Side-chain replacements in a minibinder against a Hydrogenophaga Ppx/GppA protein

The target is a Ppx/GppA phosphatase domain-containing protein from Hydrogenophaga.

Target sequence: MNAADTGPQLALDIGARETMITAATGVSWTLPVGTGSLWPLTPSGPSALAVENGIQTVEDAIERIAAQVPRGARMVLSARSLAPLQRGGAIAALAQGSIGLDGIEREYQLLAARAVGAPSVRSTGFDDAAGDAVLLILRELMHHLGVVSLQPRG

Starting binder sequence: SEERDEYRIRQRAELIRMLVHHFLRHGRELSEEEFRDFLDQLRQMLENLPRDVEEYEEELRRER

Co-folded model of the target and the binder:
């Protein structure tokens, strides 16, 4: 038995303008951040500055509720939260059942590396660009709420 | 909080470091427009850092 199996479970739904976290008790929290709220979704993806500002935006939103959310949780992701990541290639890790903070951090480091390159580092299209936003939101949630794993809703 | 402010400072510093490192390795390959974009991004990121430091120092004063 590993730590990912022993914590509380939180449902996570990342939409375009908001993210909702729901505890098993039915208590929910809504963050005013989503895939369309961090930075313009352009073919070139976010700049380093956009990523920096995105971290602050998500962190500020989480801080408002962080003391209320159970720590050490497993987060179960809605289908619409997963869809942008599937196009970005992170699906292989999630298809194995779950991904931990180390895996998300690795994916974030790839995003950051792309963002610090030339302004036209890579064309991602609008659908693919949402995957970078989902990834950033997930990373900040895991860091600030002590989330130990992410998995798809079965 | 103090942990949040330290995290924010560290994240900004890491992104600034990555951006500068990229420039030092690849700056000769940048077009004029790309170079201006780099300078603009760096300037704005550096301008954000003092605010985080002020907030952190303010929290330390309150804890005393």
């Amino acid at each position: 038995m590993n730590a990912a199996d022993t914590g509380p479970q939180l449902a996570l739904d990342i939409g375009a303008r908001e993210t909702m976290i729901t505890a098993a008790t039915g208590v929910s929290w809504t963050l005013p951040v989503g895939t369309g709220s961090l930075w313009p979704l352009t073919p070139s993806g976010p700049s380093a500055l956009a990523v920096e500002n995105g971290i602050q935006t998500v962190e500020d939103a989480i801080e408002r509720i962080a003391a209320q959310v159970p720590r050490g949780a497993r987060m179960v992701l809605s289908a619409r939260s997963l869809a942008p990541l599937q196009r970005g290639g992170a699906i292989a890790a999630l298809a194995q059942g779950s991904i931990g903070l180390d895996g998300i951090e690795r994916e974030y480091q790839l995003l950051a590396a792309r963002a610090v390159g030339a302004p036209s580092v890579r064309s991602t299209g609008f659908d693919d660009a949402a995957g970078d936003a989902v990834l950033l939101i997930l990373r900040e949630l895991m860091h600030h709420l002590g989330v130990v794993s992410l998995q798809p809703r079965g | 909080s103090e942990e949040r402010d330290e995290y924010r400072i560290r994240q900004r510093a890491e992104l600034i470091r990555m951006l500068v490192h990229h420039f030092l390795r690849h700056g000769r390959e940048l077009s004029e427009e790309e170079f201006r974009d780099f300078l603009d991004q760096l300037r704005q990121m550096l301008e954000n850092l003092p605010r985080d430091v002020e907030e952190y120092e303010e929290e330390l004063r309150r804890e005393r």

All structures and effects on binding are computed rather than measured, and each effect reflects how a predicted interface is rated.

Variant 1. Introduced into the binder, Q44I gives a predicted affinity about equal to that of the starting design, which remains the baseline. Gln44, on the binder's second helix, rests against target Leu49, and isoleucine does the same. A nonpolar side chain suits a leucine neighbor, and the glutamine amide appears dispensable.

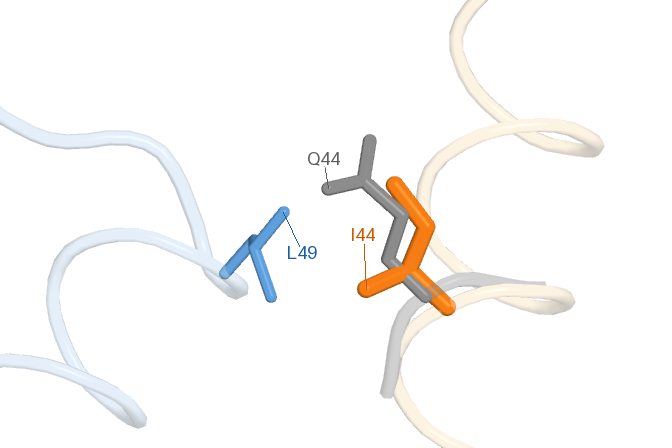
Q44I beside target Leu49, with the old side chain in gray, the new one in orange and the target in blue. Only one of the repeated predictions is pictured each time, with dashes for its possible hydrogen bonds; the text goes by what most predictions agree on, which may be fewer bonds.

Variant 2. Against the baseline, Q41S is predicted to bind more weakly and is dropped. Gln41, on the second helix, hydrogen-bonds to the backbone of target Ala48 and Leu49. Serine makes no lasting contact, probably because it is too short to reach, and binder Met45 also loses touch with target Leu49.

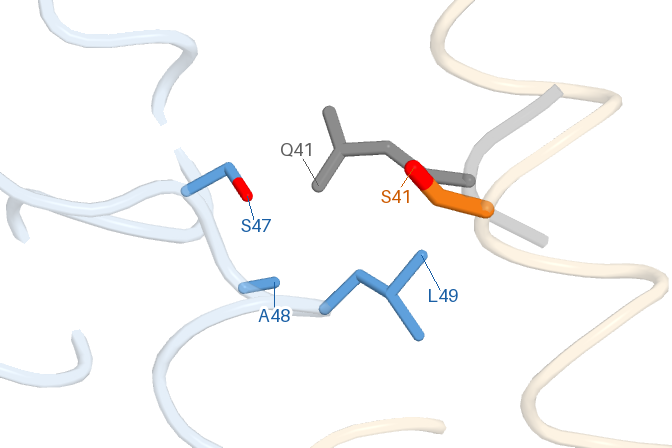
Q41S with target Ser47, Ala48 and Leu49.

Variant 3. No appreciable effect on affinity is expected from R4N with Q44V, and the baseline stands. Arg4, on the first helix, lies against target Glu59 and forms a salt bridge with Glu63, whereas asparagine hydrogen-bonds to target His144. Val44 keeps the contact with target Leu49. The salt bridge seems replaceable, although opposing effects of the two replacements could cancel.

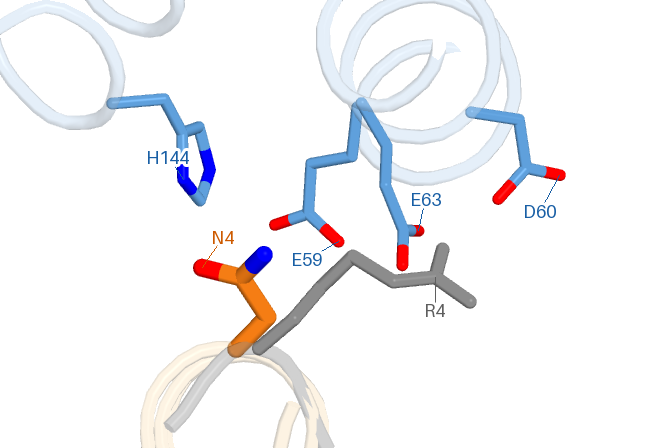
R4N with target Glu59, Asp60, Glu63 and His144.

Variant 4. For H22I, the computed effect on binding is strongly unfavorable, and the replacement is discarded. Like His22, Ile22 on the first helix meets target Val116 and Gly117, so the local contacts do not explain the loss. Elsewhere, binder Leu15 parts from target Val51, and binder Asn48 loses its hydrogen bond to target Glu52. The branched, nonpolar side chain may shift how the binder sits.

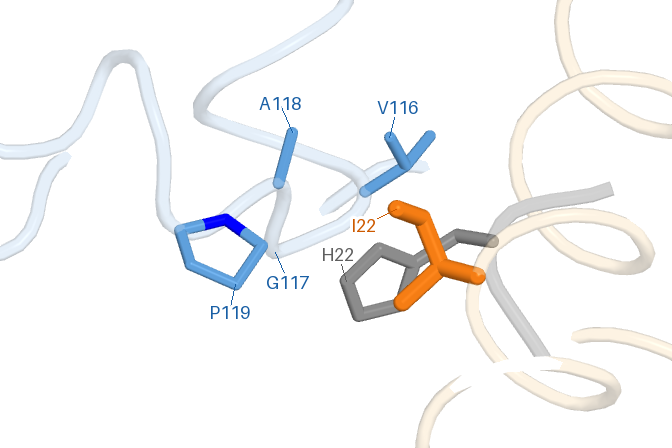
H22I with target Val116, Gly117, Ala118 and Pro119.

Variant 5. Introduced together, R4I, Y7F and R43P leave the predicted affinity about the same and are not kept. Ile4 trades the salt bridge to target Glu63 for contact with His144. Tyr7, on the first helix, hydrogen-bonds to target Arg139 and Glu140, while phenylalanine, lacking the hydroxyl, only leans on Arg139 and His143. Position 43, on the second helix, has no stable target contact either way. Binder Arg12 moves its salt bridge from target Glu52 to Glu59, which also gains a hydrogen bond from binder Gln11. These gains may offset the losses.

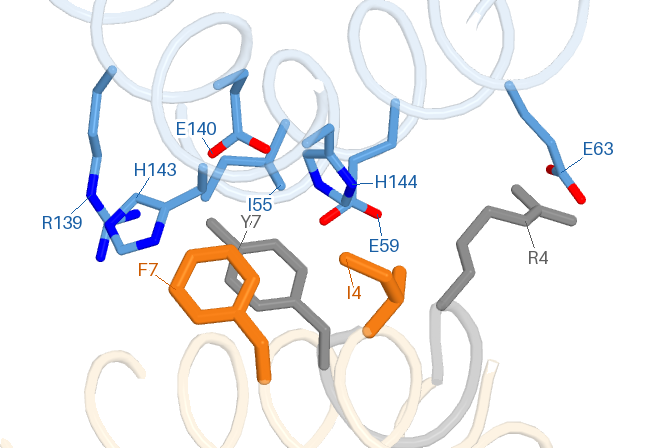
Y7F and R4I with target Glu63, Arg139, Glu140, His143 and His144.

Variant 6. Compared with the baseline, R4I with H22N gives stronger predicted binding, and both are carried forward. Ile4 touches target Glu63 without a salt bridge. Asn22 stays against target Val116 and adds a hydrogen bond to its backbone, while binder His26 gains contact with target Pro119. A compact amide plausibly suits the backbone where this target helix gives way to a loop, but neither replacement is tested alone.

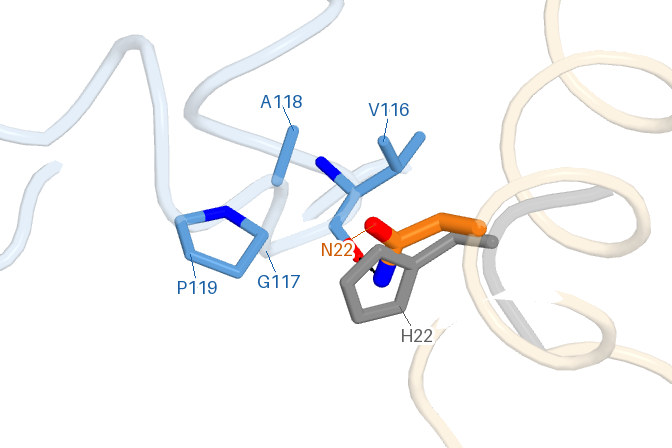
H22N with target Val116, Gly117, Ala118 and Pro119.

Variant 7. The expected effect of L19M on affinity is detrimental, so leucine stays. Leu19, on the first helix, sits against target Val116. Methionine keeps that contact and also reaches target Ala48, and the backbone of binder Ser1 gains a hydrogen bond to target Glu63. These additions do not explain the decline, though the more flexible methionine may cost more to hold in place.

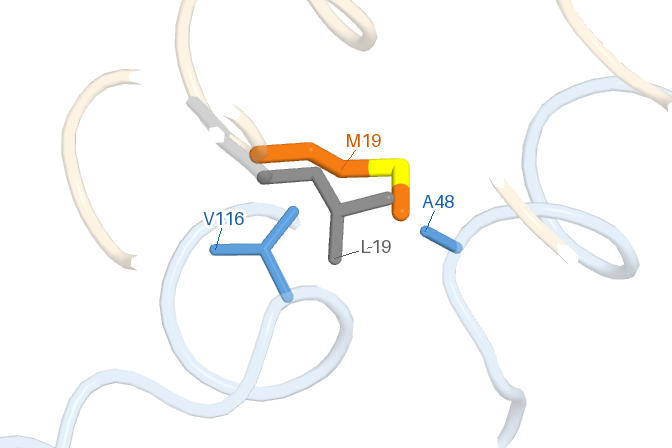
L19M with target Ala48 and Val116.

Variant 8. For Q11M, L19S and N22H together, the modelled effect on binding is strongly unfavorable, and none is retained. On the first helix, Met11 exchanges a hydrogen bond to target Arg139 for contact with Ile55, and Ser19 only grazes target Ala48 and Val116. His22 bonds to the backbone of target Gly117 instead of Val116. Binder His26 leaves target Pro119, and binder Gln41 loses its bond to target Leu49. Lost hydrogen bonds and thinner nonpolar cover may both contribute.

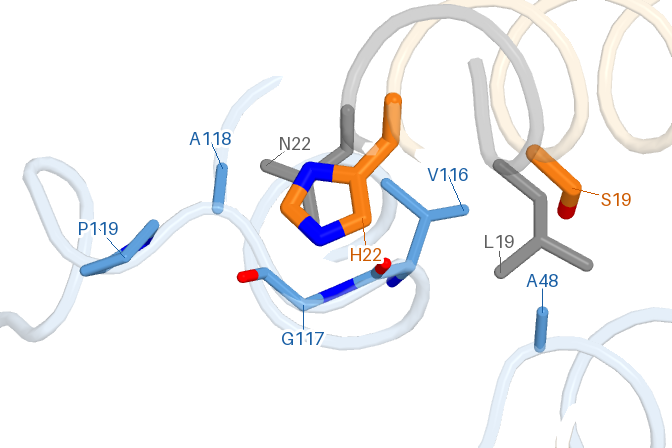
N22H and L19S with target Ala48, Val116, Gly117 and Pro119.

Variant 9. Placed in the binder, R12A improves the predicted affinity and joins the baseline. Arg12, on the first helix, forms a salt bridge with target Glu52 and a hydrogen bond with Gln56, whereas alanine simply touches Glu52. Binder Ile4 gains contact with target Glu59, and binder Asp52 now lies near the like-charged target Glu52. The contacts alone would not suggest a gain. Alanine favors helices, and the arginine's bonds may not repay the cost of ordering it and stripping away its water.

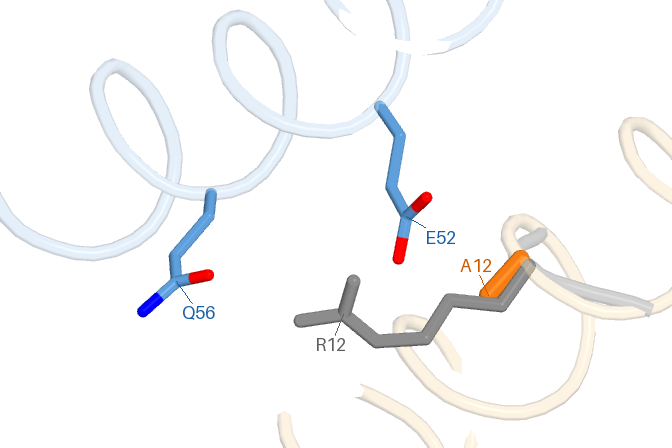
R12A with target Glu52 and Gln56.

Variant 10. Relative to the baseline, R8M with L15F is predicted to bind far more weakly and is set aside. On the baseline's first helix, Arg8 forms salt bridges with target Glu59 and Asp60, and Leu15 fits against target Val51 and Glu52. The variant cannot be placed reliably on the target, so its contacts are unknown. Lost charge pairing, crowding by the aromatic ring, or both could be responsible.

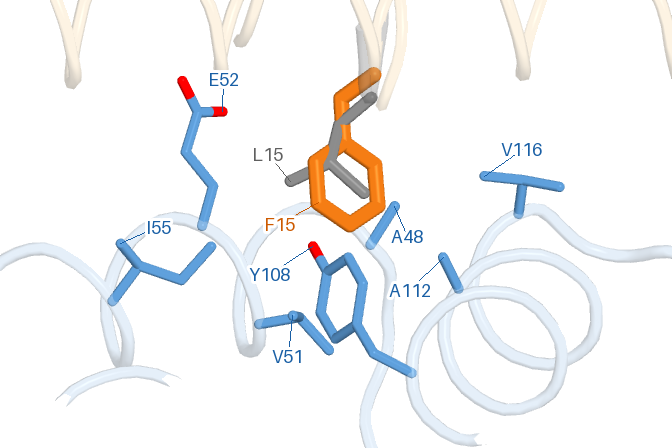
L15F with target Val51, Glu52, Ile55, Tyr108 and Ala112.

Variant 11. Essentially no effect on affinity is expected from L24V, and the baseline is unchanged. Neither leucine nor valine at this first-helix position holds a contact with the target, which probably explains why the smaller side chain is tolerated.

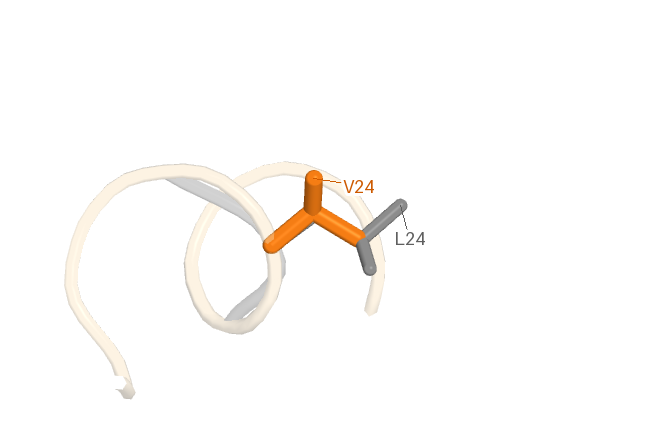
L24V, with no target residue near enough to be drawn.

Variant 12. For Q41Y with Q44M, the predicted effect on binding is highly unfavorable, and both glutamines stay. In the baseline, Gln41 bonds to the backbone of target Ala48 and Leu49, and Gln44 touches Leu49. No dependable arrangement of the variant complex emerges. Because position 44 accepts isoleucine while position 41 suffers with serine, the bulky tyrosine is the likelier cause, although it is not isolated here.

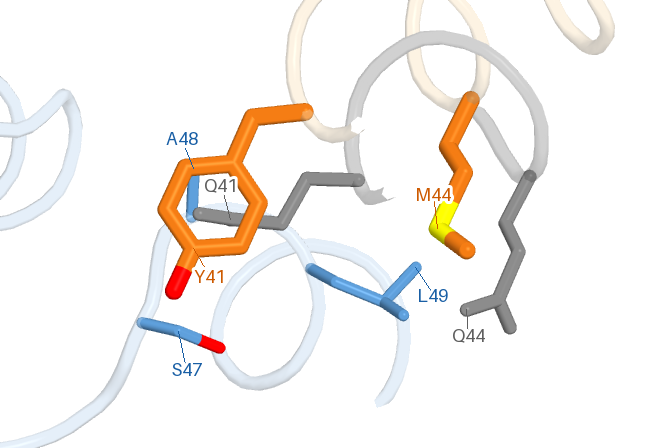
Q41Y and Q44M with target Ser47, Ala48 and Leu49.

Variant 13. Introduced alone, M18I severely compromises the predicted affinity and is not adopted. Met18, on the first helix, lies across target Ala112 and Ala113, whereas isoleucine touches Val116 instead. Both side chains are nonpolar, so shape probably matters: unbranched methionine can extend to the small alanines, which the shorter, branched isoleucine apparently cannot.

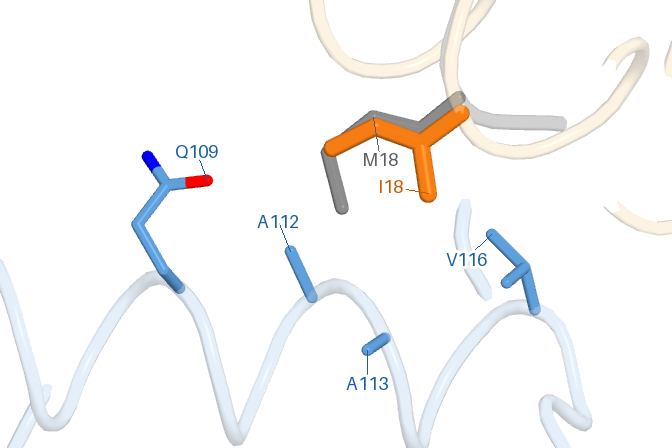
M18I with target Gln109, Ala112, Ala113 and Val116.

Variant 14. Against the baseline, Y7D with N22E gives far weaker computed binding and is rejected. Tyr7 normally contacts target His143 and His144 and bonds to Arg139 and Glu140, while Asn22 bonds to the backbone of target Val116. The variant's position is too uncertain to assign contacts. Aspartate removes the ring and could be repelled by target Glu59 and Glu140, and a charged glutamate side chain cannot donate a hydrogen bond. Either could contribute.

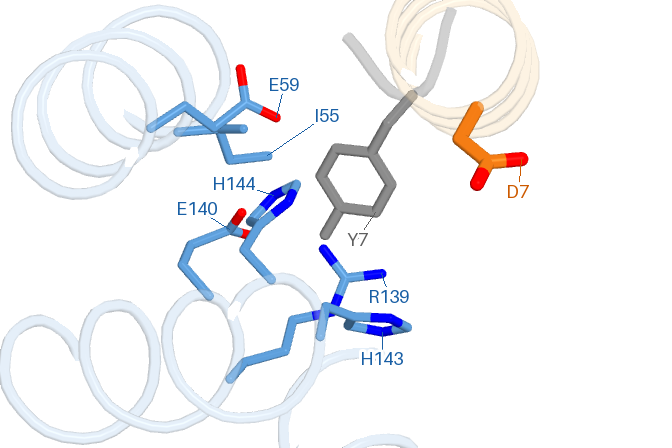
Y7D, laid onto the earlier design's pose, with target Glu59, Arg139, Glu140, His143 and His144.

Variant 15. The expected effect of P50G, V53I and E57I on affinity is beneficial, and all three enter the baseline. These second-helix positions have no persistent target contact before or after, so contacts do not account for the gain. Removing a proline and adding nonpolar bulk may alter the binder's own fold, but no single replacement can be credited.

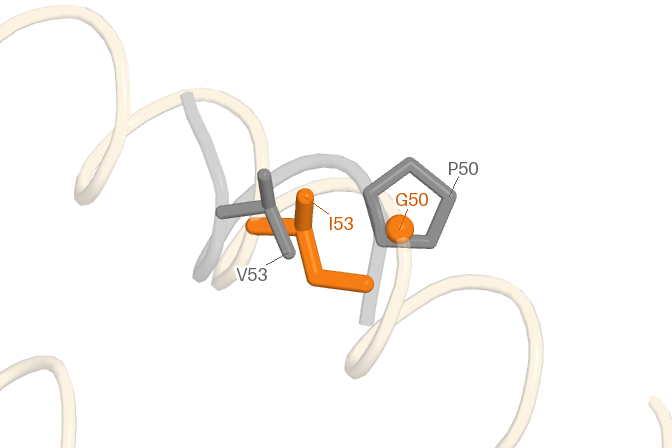
P50G and V53I, with no target residue near enough to be drawn.

Variant 16. For Y7F, R28P and E29N together, the computed effect on binding is unfavorable, and the baseline holds. Phe7 stays against target His143 and His144 but loses the hydrogen bonds to Arg139 and Glu140. Positions 28 and 29, late in the first helix, engage no target residue steadily. The decline comes even though binder Leu15 reaches target Ala112 and binder Asn48 bonds to target Glu52. Since Y7F is tolerated in variant 5, the missing hydroxyl may not be the cause, and proline could instead disturb the helix.

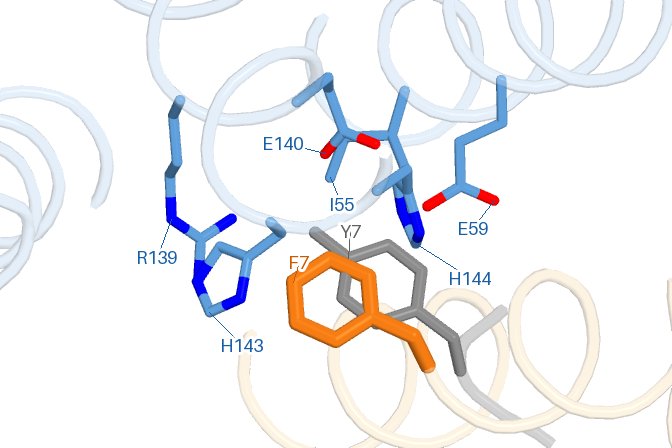
Y7F with target Arg139, Glu140, His143 and His144.

The best design is variant 15, which carries R4I, R12A, H22N, P50G, V53I and E57I. It is predicted to bind far better than the starting design, and its interface is modelled with confidence.

Final binder sequence: SEEIDEYRIRQAAELIRMLVHNFLRHGRELSEEEFRDFLDQLRQMLENLGRDIEEYIEELRRER

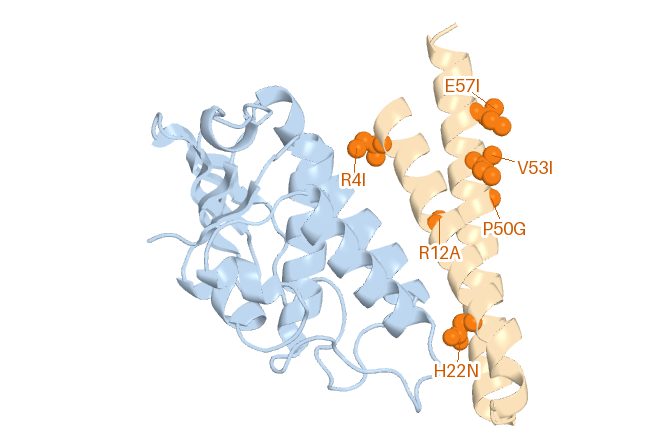
The final complex, with the target in pale blue, the binder in pale orange and side chains that differ from the start as orange spheres.

The predictions favor a first helix with well-fitted nonpolar side chains at its center: Leu15 against target Val51 and Glu52, the long Met18 over target Ala112 and Ala113, and Leu19 against target Val116. Polar contacts flank them. Binder Tyr7 bonds to target Arg139 and Glu140, binder Gln11 to Arg139, and binder Arg8 pairs with target Glu59 and Asp60. Support for positions 7, 8, 11 and 15 comes only from combined replacements. A small, neutral amide appears to suit position 22, although the final model retains only its contact with target Val116, without the hydrogen bond. On the second helix, the predictions favor Gln41 reaching the backbone of target Ala48 and Leu49, with binder Met45 alongside.

Binder positions 4, 24 and 44 tolerate the changes in variants 1, 3, 5 and 11, and alanine is preferred to arginine at position 12 despite the lost salt bridge. The predictions disfavor isoleucine at 18 or 22, methionine at 19 and serine at 41. Less certainly, they argue against aromatic bulk at 15 or 41, acidic side chains at 7 or 22, and loss of the positive charge at 8.